Mutations at an antibody interface with Azorhizobium acetolactate synthase

A lone phenylalanine marked the site studied on acetolactate synthase from Azorhizobium. It lay on a surface formed mostly of strands, among small hydrophobic residues and several acidic ones. The binder was an antibody Fv, numbered sequentially along each chain rather than by an antibody convention.

Target sequence: MSDHAQVPAGAHYRLVVEAAADANVLLRLLEPFVIHDVLPHRIDVAHANDALQVELEITAAPEIADRLESRLRAMVPVFDVAMACLRPAPVLTAA

Starting heavy and light chains: VH: QVQLQESGPGLVKPSETLSLTCTVSGGSDENGPYLVTWIRQSPGKGLEWIGHIHTDGYKRYNPSLKSRLTISIDTSKTQFSLKLSSVTAADTAIYYCVRTGRGIRGDIWGQGTMVTVSS VL: DIQMTQSPSSLSASVGDRVTITCQASQDIRYLLNWYQQKPGKAPKLLIYDATNLQTGVPSRFSGSGSGTDFTFTISSLQPEDIATYFCQHRYRGLRAFGGGTKVEIK

Structure prediction before any mutation:
Amino acid sequence: MSDHAQVPAGAHYRLVVEAAADANVLLRLLEPFVIHDVLPHRIDVAHANDALQVELEITAAPEIADRLESRLRAMVPVFDVAMACLRPAPVLTAA
Amino acid sequence: QVQLQESGPGLVKPSETLSLTCTVSGGSDENGPYLVTWIRQSPGKGLEWIGHIHTDGYKRYNPSLKSRLTISIDTSKTQFSLKLSSVTAADTAIYYCVRTGRGIRGDIWGQGTMVTVSS
Amino acid sequence: DIQMTQSPSSLSASVGDRVTITCQASQDIRYLLNWYQQKPGKAPKLLIYDATNLQTGVPSRFSGSGSGTDFTFTISSLQPEDIATYFCQHRYRGLRAFGGGTKVEIK
């Protein structure tokens, strides 16, 4: 079995973060992802109406995704966070 | 238990400044960062978001009101001010302050205060 | 600006009926849409956040669905205490706006 066959499965989430329009906020928003070793597949940023809207797509175990949402929601520059599970974790099938 | 109360004059003359205060009180777990939102409701425009302010001072305004609007927070972080200058009859509404949770899902609404703009 | 078109503006239904209210945004707002209930003389109350999530303490007969531009709010079995006006509200890209409301009455 290759190491790729044993990689833990995760669910696909989209997080949408509404935050203050401040130059350093984008860097700060990425800190929880570094801590949990989660590399987003896609990051979209919109600066409009005195706010940043940051959309992140990730694959993570449900408990990690919950921790990320909670950490982001507690950050001072963050006004709100929404999280949706786009796809559940794939079922690993023995061969 | 967190409670919000709006206060201010119920009658304001046209061209003057509408000034309201929202006082936030309650238990100690609400002392963390949160957002206070001002919303108004009138027969002509229904519910309208005015703006909001974070307890650390970050704020945003409805673009349609921004040129006349100031929202602020006091040093104790328990009183939130709304000032709307150059008012007209169109600003007659019930004004609500709302705590919108950043770590608390759901809104806590004040009772609302009626403001009438009339000569 | 994102315009919210809510339909119908009013409706009348019998106890036990399924009630459906729609909200259409003028552009894609993802799933960033809330539903509020306002009973006469009271402040609005959040029922559903981010399109589909039921707020704590809200009865399960209330539900929401949709994403993008088209959103639906449903009461599966109307009860007498559900007489109220219902509003959708978006929170997309630093803006907030409410729909025009739907007044729900019992026949």

All structures and binding outcomes came from a computed assessment of the interface, and none was measured. Each candidate carried one mutation and was compared with the reference, the best design up to that point.

In the starting model, the heavy chain surrounded that phenylalanine, target Phe79, and the nearby Val76. The light chain lay across target Val16, Gln53 and Ala82. Binder arginines and a lysine formed salt bridges with target Glu18, Asp50, Glu55 and Asp80.

The first candidate carried light G94Y, in CDR-L3, where the glycine had grazed target Glu18, Ala48, Asn49 and Ala51. By the model, it was much less likely to bind. No reliable pose emerged, so its contacts could not be read. The ring may have been too large for the space, or the loop may have needed the backbone freedom of glycine.

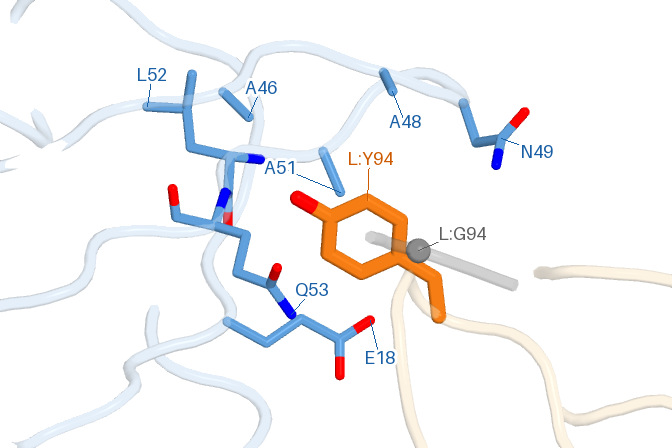
Light G94Y near target Glu18, Ala48, Asn49 and Ala51, with the old side chain gray, the new one orange and target residues blue. Here and below, any dashes link polar atoms that lie close in one sampled model; only those that persist from model to model count as bonds in the text.

Heavy R60L replaced a CDR-H2 arginine that lay against target Asp50, Ala51 and Phe79 and formed a salt bridge with Glu18. The model judged this candidate more likely to bind, and it became the reference. Leucine gave up Glu18 but kept the other contacts. Heavy His52 took over from His54 against target Phe79, while heavy Tyr58 gained target Val76 and lost its hydrogen bond to Asp22. A compact hydrophobic side chain probably suited the alanine and phenylalanine better, and light Arg96 remained to pair with target Glu18.

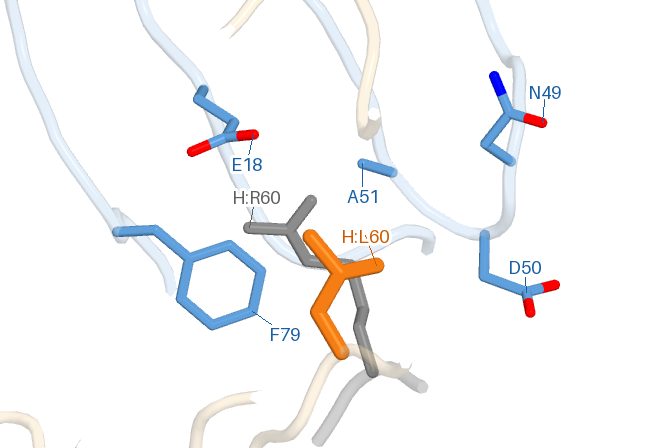
Heavy R60L beside target Glu18, Asp50, Ala51 and Phe79.

Light R96S altered that CDR-L3 arginine and its salt bridge to target Glu18. The predicted likelihood of binding fell sharply, and the model could not place the antibody with confidence. Serine is short and neutral, so the glutamate was presumably left without a compensating charge.

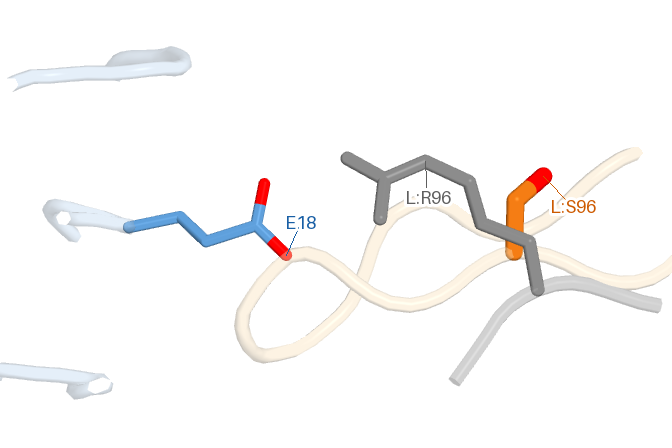
Light R96S and target Glu18, with the variant laid onto the reference pose.

Light G94E returned to the glycine that skimmed target Glu18, Ala48, Asn49 and Ala51. This candidate was far less likely to bind in the model and had no dependable pose. Repulsion from target Glu18 and Asp50 was plausible, but the similar result with neutral tyrosine pointed to a need for glycine's size or flexibility.

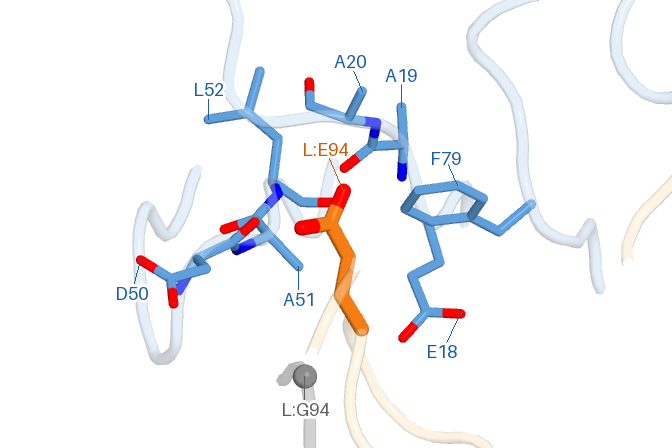
Light G94E near target Glu18, Asp50 and Ala51, with the variant laid onto the reference pose.

In light R93W, the original CDR-L3 arginine had rested on target Ala46 and Gln53, with backbone hydrogen bonds to Asn49 and Gln53. Binding became much less likely, according to the model. Tryptophan preserved those bonds and the Ala46 contact but leaned on Ala48 in place of Gln53. Heavy Leu60 also parted from target Phe79, and light Arg30 fitted less closely against target Glu55, suggesting that the rigid ring disturbed the wider interface.

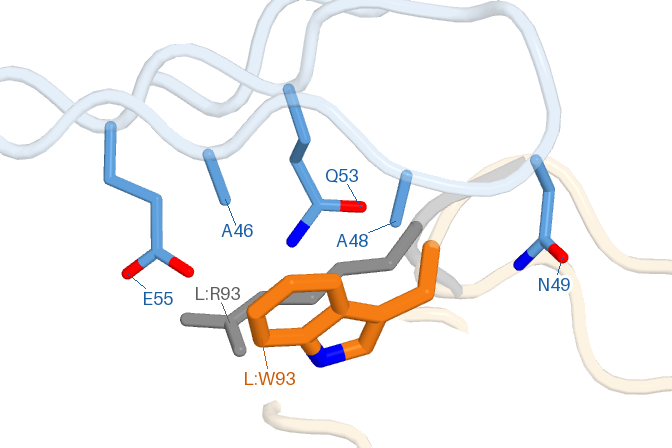
Light R93W among target Ala46, Ala48, Asn49 and Gln53.

Heavy G103V added a side chain in CDR-H3, where the glycine had only brushed target Arg73. The candidate was predicted to be about as likely to bind as the reference, which was retained. Valine made slight contact with target Ala74, and heavy Arg102 gained a backbone hydrogen bond to target Arg73. This peripheral position seemed to have room to spare.

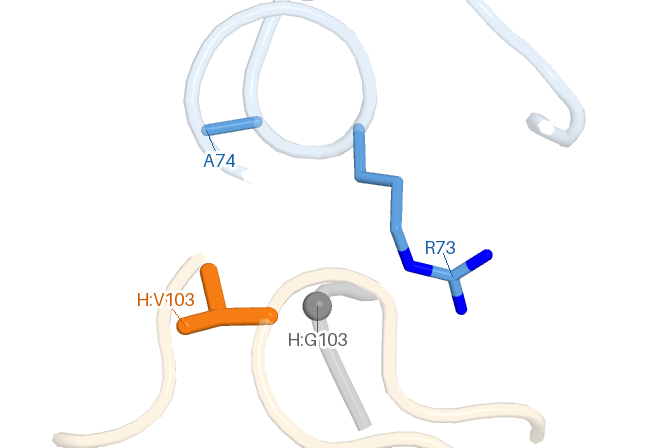
Heavy G103V beside target Arg73 and Ala74.

Light D50S shortened a CDR-L2 aspartate that sat against target Ala82. The model rated it far less likely to bind. Serine scarcely reached the alanine, light Tyr31 lost its hydrogen bond to the backbone of target Arg14, and heavy-chain contacts around target Val76 and Phe79 were rearranged. The aspartate may have helped position neighboring loops, although its modest direct contact did not explain so large an effect.

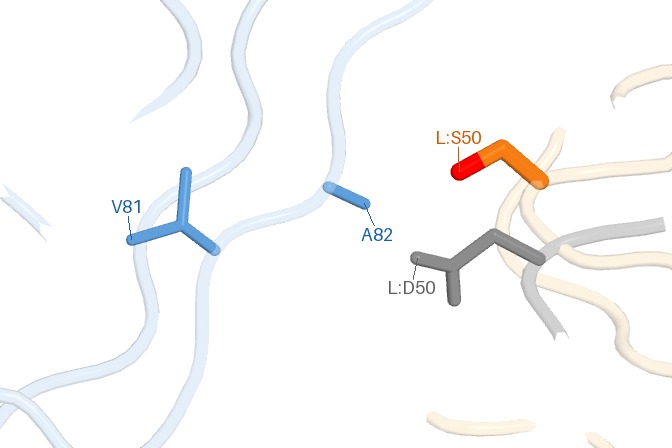
Light D50S beside target Val81 and Ala82.

Light R30N concerned a CDR-L1 arginine that formed a salt bridge with target Glu55 but also approached the like charge of Arg14. The modelled likelihood of binding was essentially unchanged, and the reference stood. Asparagine hydrogen-bonded to both target residues, and heavy Tyr58 regained its bond to target Asp22. Relief of repulsion may have offset the lost salt bridge.

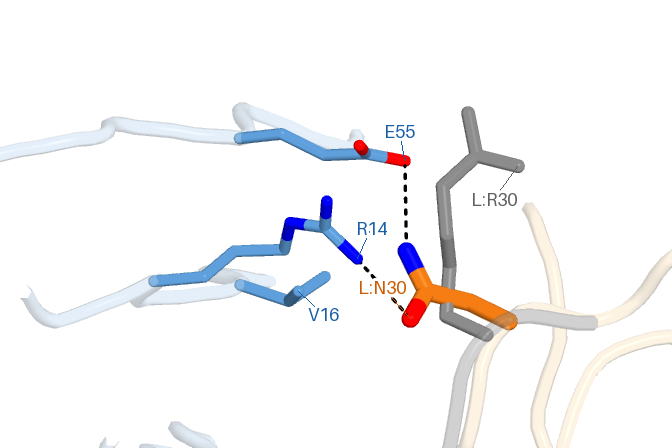
Light R30N with target Arg14, Val16 and Glu55.

With light Y92D, an acid replaced the CDR-L3 tyrosine lying against target Gln53. This left the candidate much less likely to bind, by the model. Aspartate hydrogen-bonded to Gln53, and light Gly94 gained a backbone bond to target Glu18, but the close fits of heavy Leu60 on target Phe79 and light Arg30 on target Glu55 were lost. The new bonds apparently could not make up for removing the ring and placing a negative charge near Glu55.

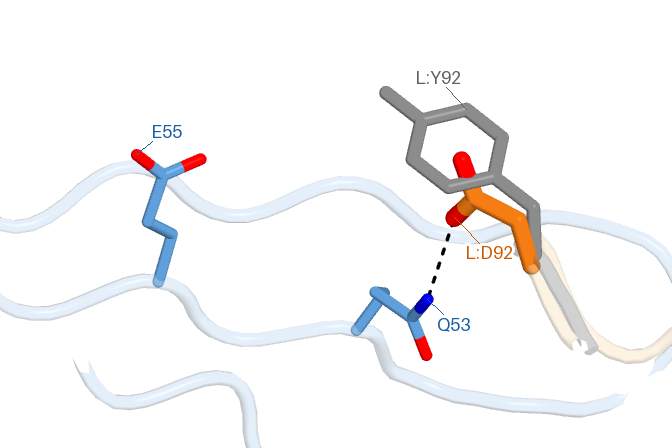
Light Y92D beside target Gln53 and Glu55.

Heavy L60K exchanged the leucine touching target Asp50, Ala51 and Phe79 for lysine. Predicted binding became far less likely, and no trustworthy pose was found. As with arginine, a charged side chain appeared less suitable here than leucine. Charge alone did not explain the severity, however, since the starting arginine had supported a defined interface.

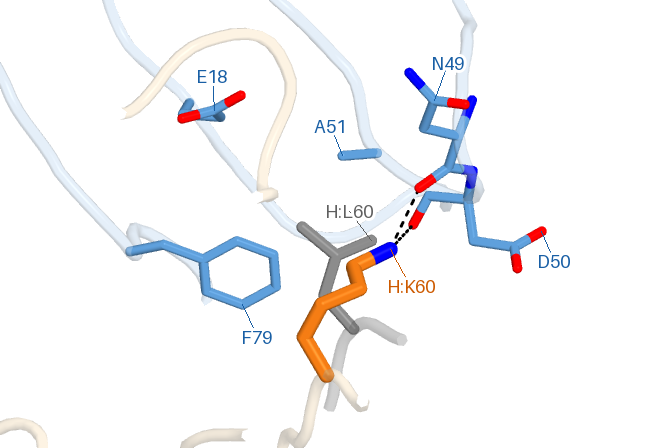
Heavy L60K near target Glu18, Asp50, Ala51 and Phe79.

Light L32I substituted an isomer for the CDR-L1 leucine resting on target Val16. The model found the candidate less likely to bind. Isoleucine still met Val16, and hydrogen bonds appeared from light Tyr92 to target Glu55 and from the light Gly94 backbone to target Glu18. The contacts offered no clear explanation, though branching nearer the backbone may have fitted less well.

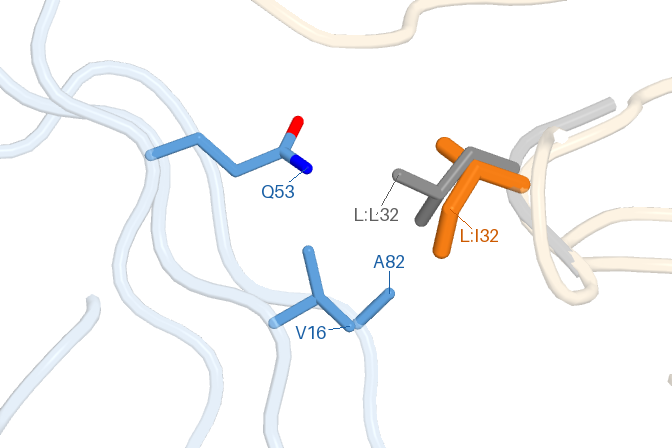
Light L32I with target Val16, Gln53 and Ala82.

Light L32N placed an amide at the same contact with target Val16. By the model, binding was much less likely. Asparagine left the valine to hydrogen-bond with target Gln53 and Glu55, and the pose shifted, separating heavy His52 from target Phe79 and bringing light Arg30 near the like charge of target Arg42. Together, the two substitutions suggested that both the hydrophobicity and the shape of leucine mattered.

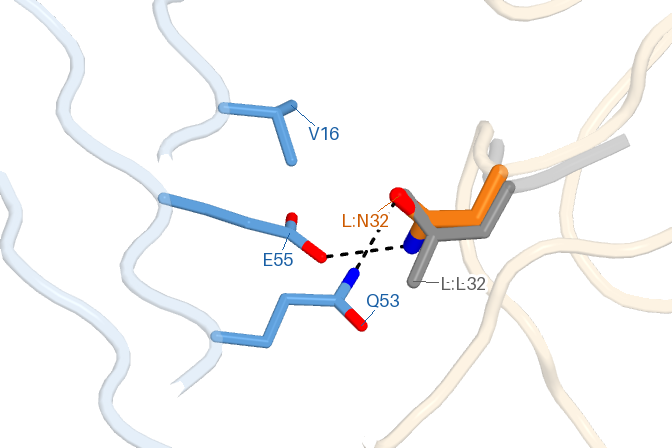
Light L32N with target Val16, Gln53 and Glu55, the reference binder laid onto the variant's pose.

Light R91F changed a CDR-L3 arginine that lay against target Asp80 and formed a salt bridge with it. A large drop in the predicted likelihood of binding followed. Phenylalanine still touched the aspartate but could not balance its charge, and light Asp50 now lay near the like charge of target Glu69. Covering an acid with a nonpolar ring was probably the main cost.

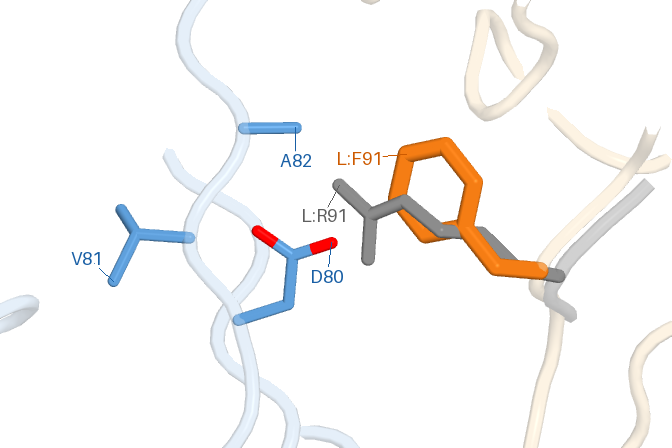
Light R91F beside target Asp80, Val81 and Ala82.

Light Y31F removed the hydroxyl from a CDR-L1 tyrosine that spanned target Arg14, Val16, Ala82, Met83 and Ala84 and hydrogen-bonded to the backbone of Arg14 and Ala82. This candidate was more likely to bind, by the model, and became the reference, carrying heavy R60L with it. Phenylalanine lost the hydrogen bonds yet touched all the same residues. On this largely nonpolar patch, the bonds may not have repaid the cost of burying a hydroxyl.

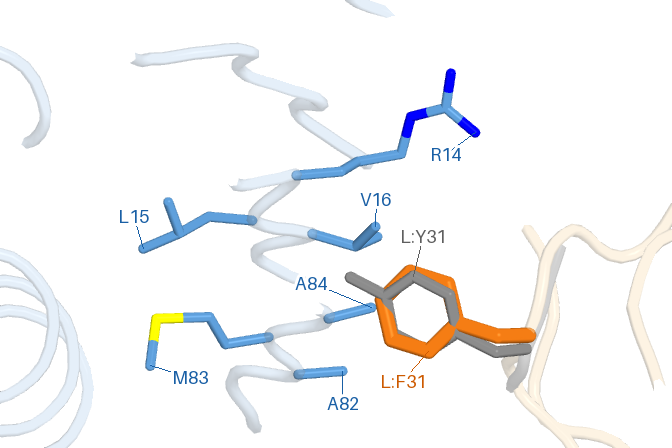
Light Y31F against target Arg14, Val16, Ala82, Met83 and Ala84.

Heavy K59T involved a CDR-H2 lysine in only marginal contact with target Phe79. The model saw no real difference in the likelihood of binding, so the mutation was not kept. Threonine was equally detached, and a new salt bridge between heavy Arg105 and target Glu69 brought no evident benefit. The side chain at this position probably contributed little.

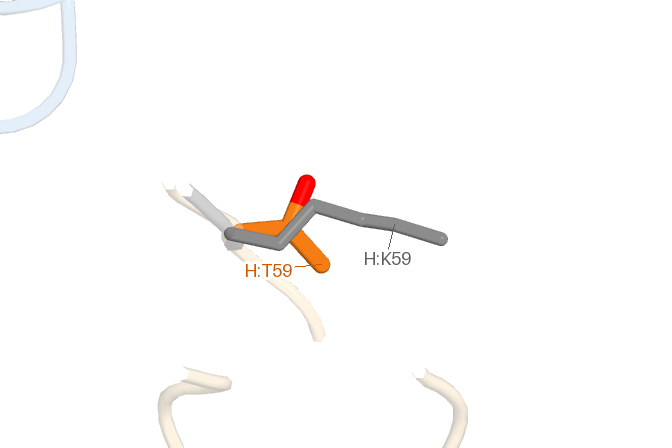
Heavy K59T, with no target residue close enough to be drawn.

Light L95T replaced the CDR-L3 leucine adjoining target Asn49. Binding remained about as likely in the model, and the reference was unchanged. Threonine preserved the contact, while heavy Arg102 engaged target Ala74 and heavy His54 loosened against target Val76. The polar asparagine seemed to have no need of a large hydrophobic partner.

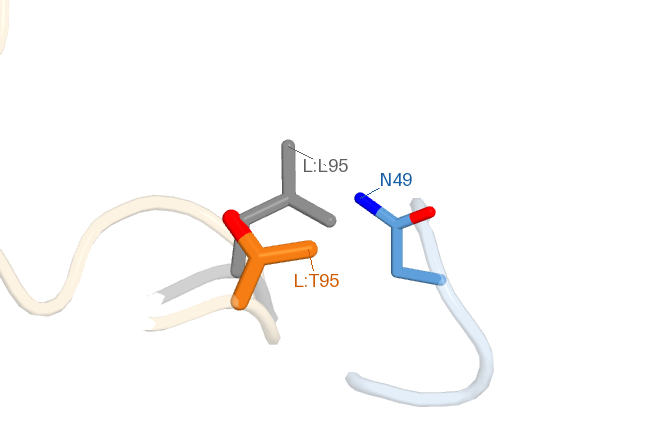
Light L95T beside target Asn49.

Light R93T revisited the arginine that lay along target Ala46 and Gln53 and bonded through its backbone to Asn49 and Gln53. The result was a candidate the model considered less likely to bind. Threonine retained the backbone bonds and the Gln53 contact but no longer reached Ala46. Since tryptophan had kept Ala46 and lost Gln53, a long, flexible side chain may have been needed to cover both.

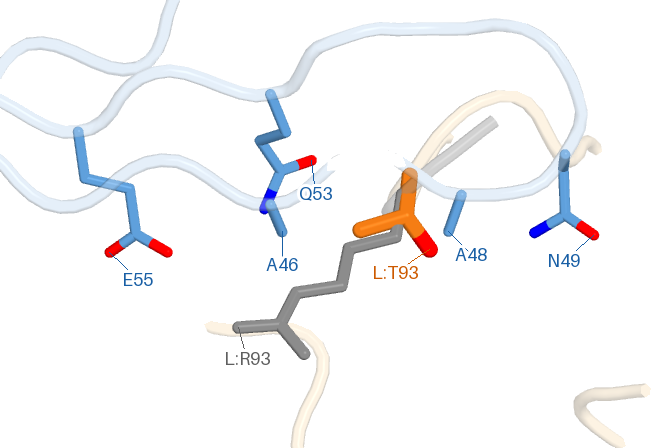
Light R93T near target Ala46, Asn49 and Gln53.

Heavy Y58A truncated a CDR-H2 tyrosine that covered target Ala20, Val76, Pro77 and Phe79 and hydrogen-bonded to Asp22. By the model, it was neither appreciably more nor less likely to bind, and the reference was kept. Alanine touched only Phe79. The lost contacts did not account for this tolerance, which suggested that the ring contributed less than its footprint implied.

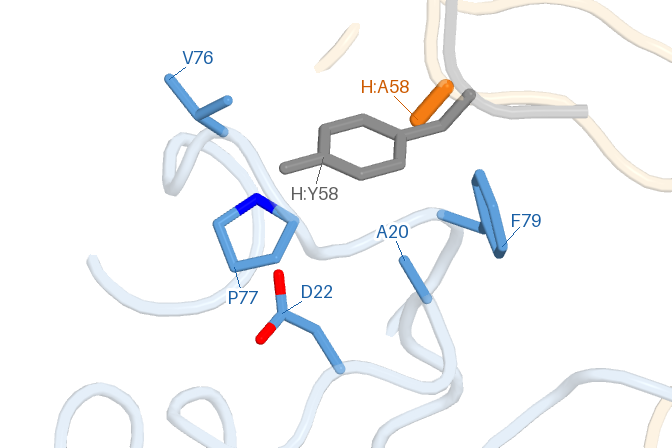
Heavy Y58A with target Ala20, Asp22, Val76, Pro77 and Phe79.

The best design overall combined heavy R60L with light Y31F. It had a confidently predicted interface and was, by the model, far more likely to bind than the starting antibody.

Final heavy and light chains: VH: QVQLQESGPGLVKPSETLSLTCTVSGGSDENGPYLVTWIRQSPGKGLEWIGHIHTDGYKLYNPSLKSRLTISIDTSKTQFSLKLSSVTAADTAIYYCVRTGRGIRGDIWGQGTMVTVSS VL: DIQMTQSPSSLSASVGDRVTITCQASQDIRFLLNWYQQKPGKAPKLLIYDATNLQTGVPSRFSGSGSGTDFTFTISSLQPEDIATYFCQHRYRGLRAFGGGTKVEIK

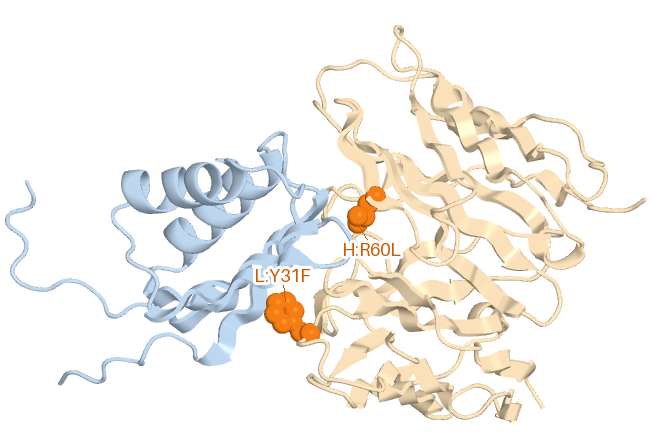
The final complex, with the target pale blue, the binder pale orange and the side chains that differ from the start as orange spheres.

Taken together, the predictions favored nonpolar side chains on two patches of the target. One was served by phenylalanine at light 31 and leucine at light 32, over target Val16 and Ala82 to Ala84. The other took leucine at heavy 60, beside target Ala51 and next to Phe79, which heavy Leu35, His52 and Tyr58 surrounded. The predictions also favored arginines at light 91 and 96 to pair with target Asp80 and Glu18, tyrosine at light 92 and arginine at light 93 along target Gln53, glycine at light 94, and aspartate at light 50 against target Ala82.

Light 30 and 95 and heavy 58, 59 and 103 each accepted the substitution tried. The changes to avoid, by the model, were giving light 94 a large side chain, removing either arginine at light 91 or 96, shortening light 50, making light 93 bulkier or shorter, reshaping light 32, and placing polar or charged groups at light 32 or heavy 60 or an acid at light 92. Added hydrogen bonds did not make up for a poorer fit.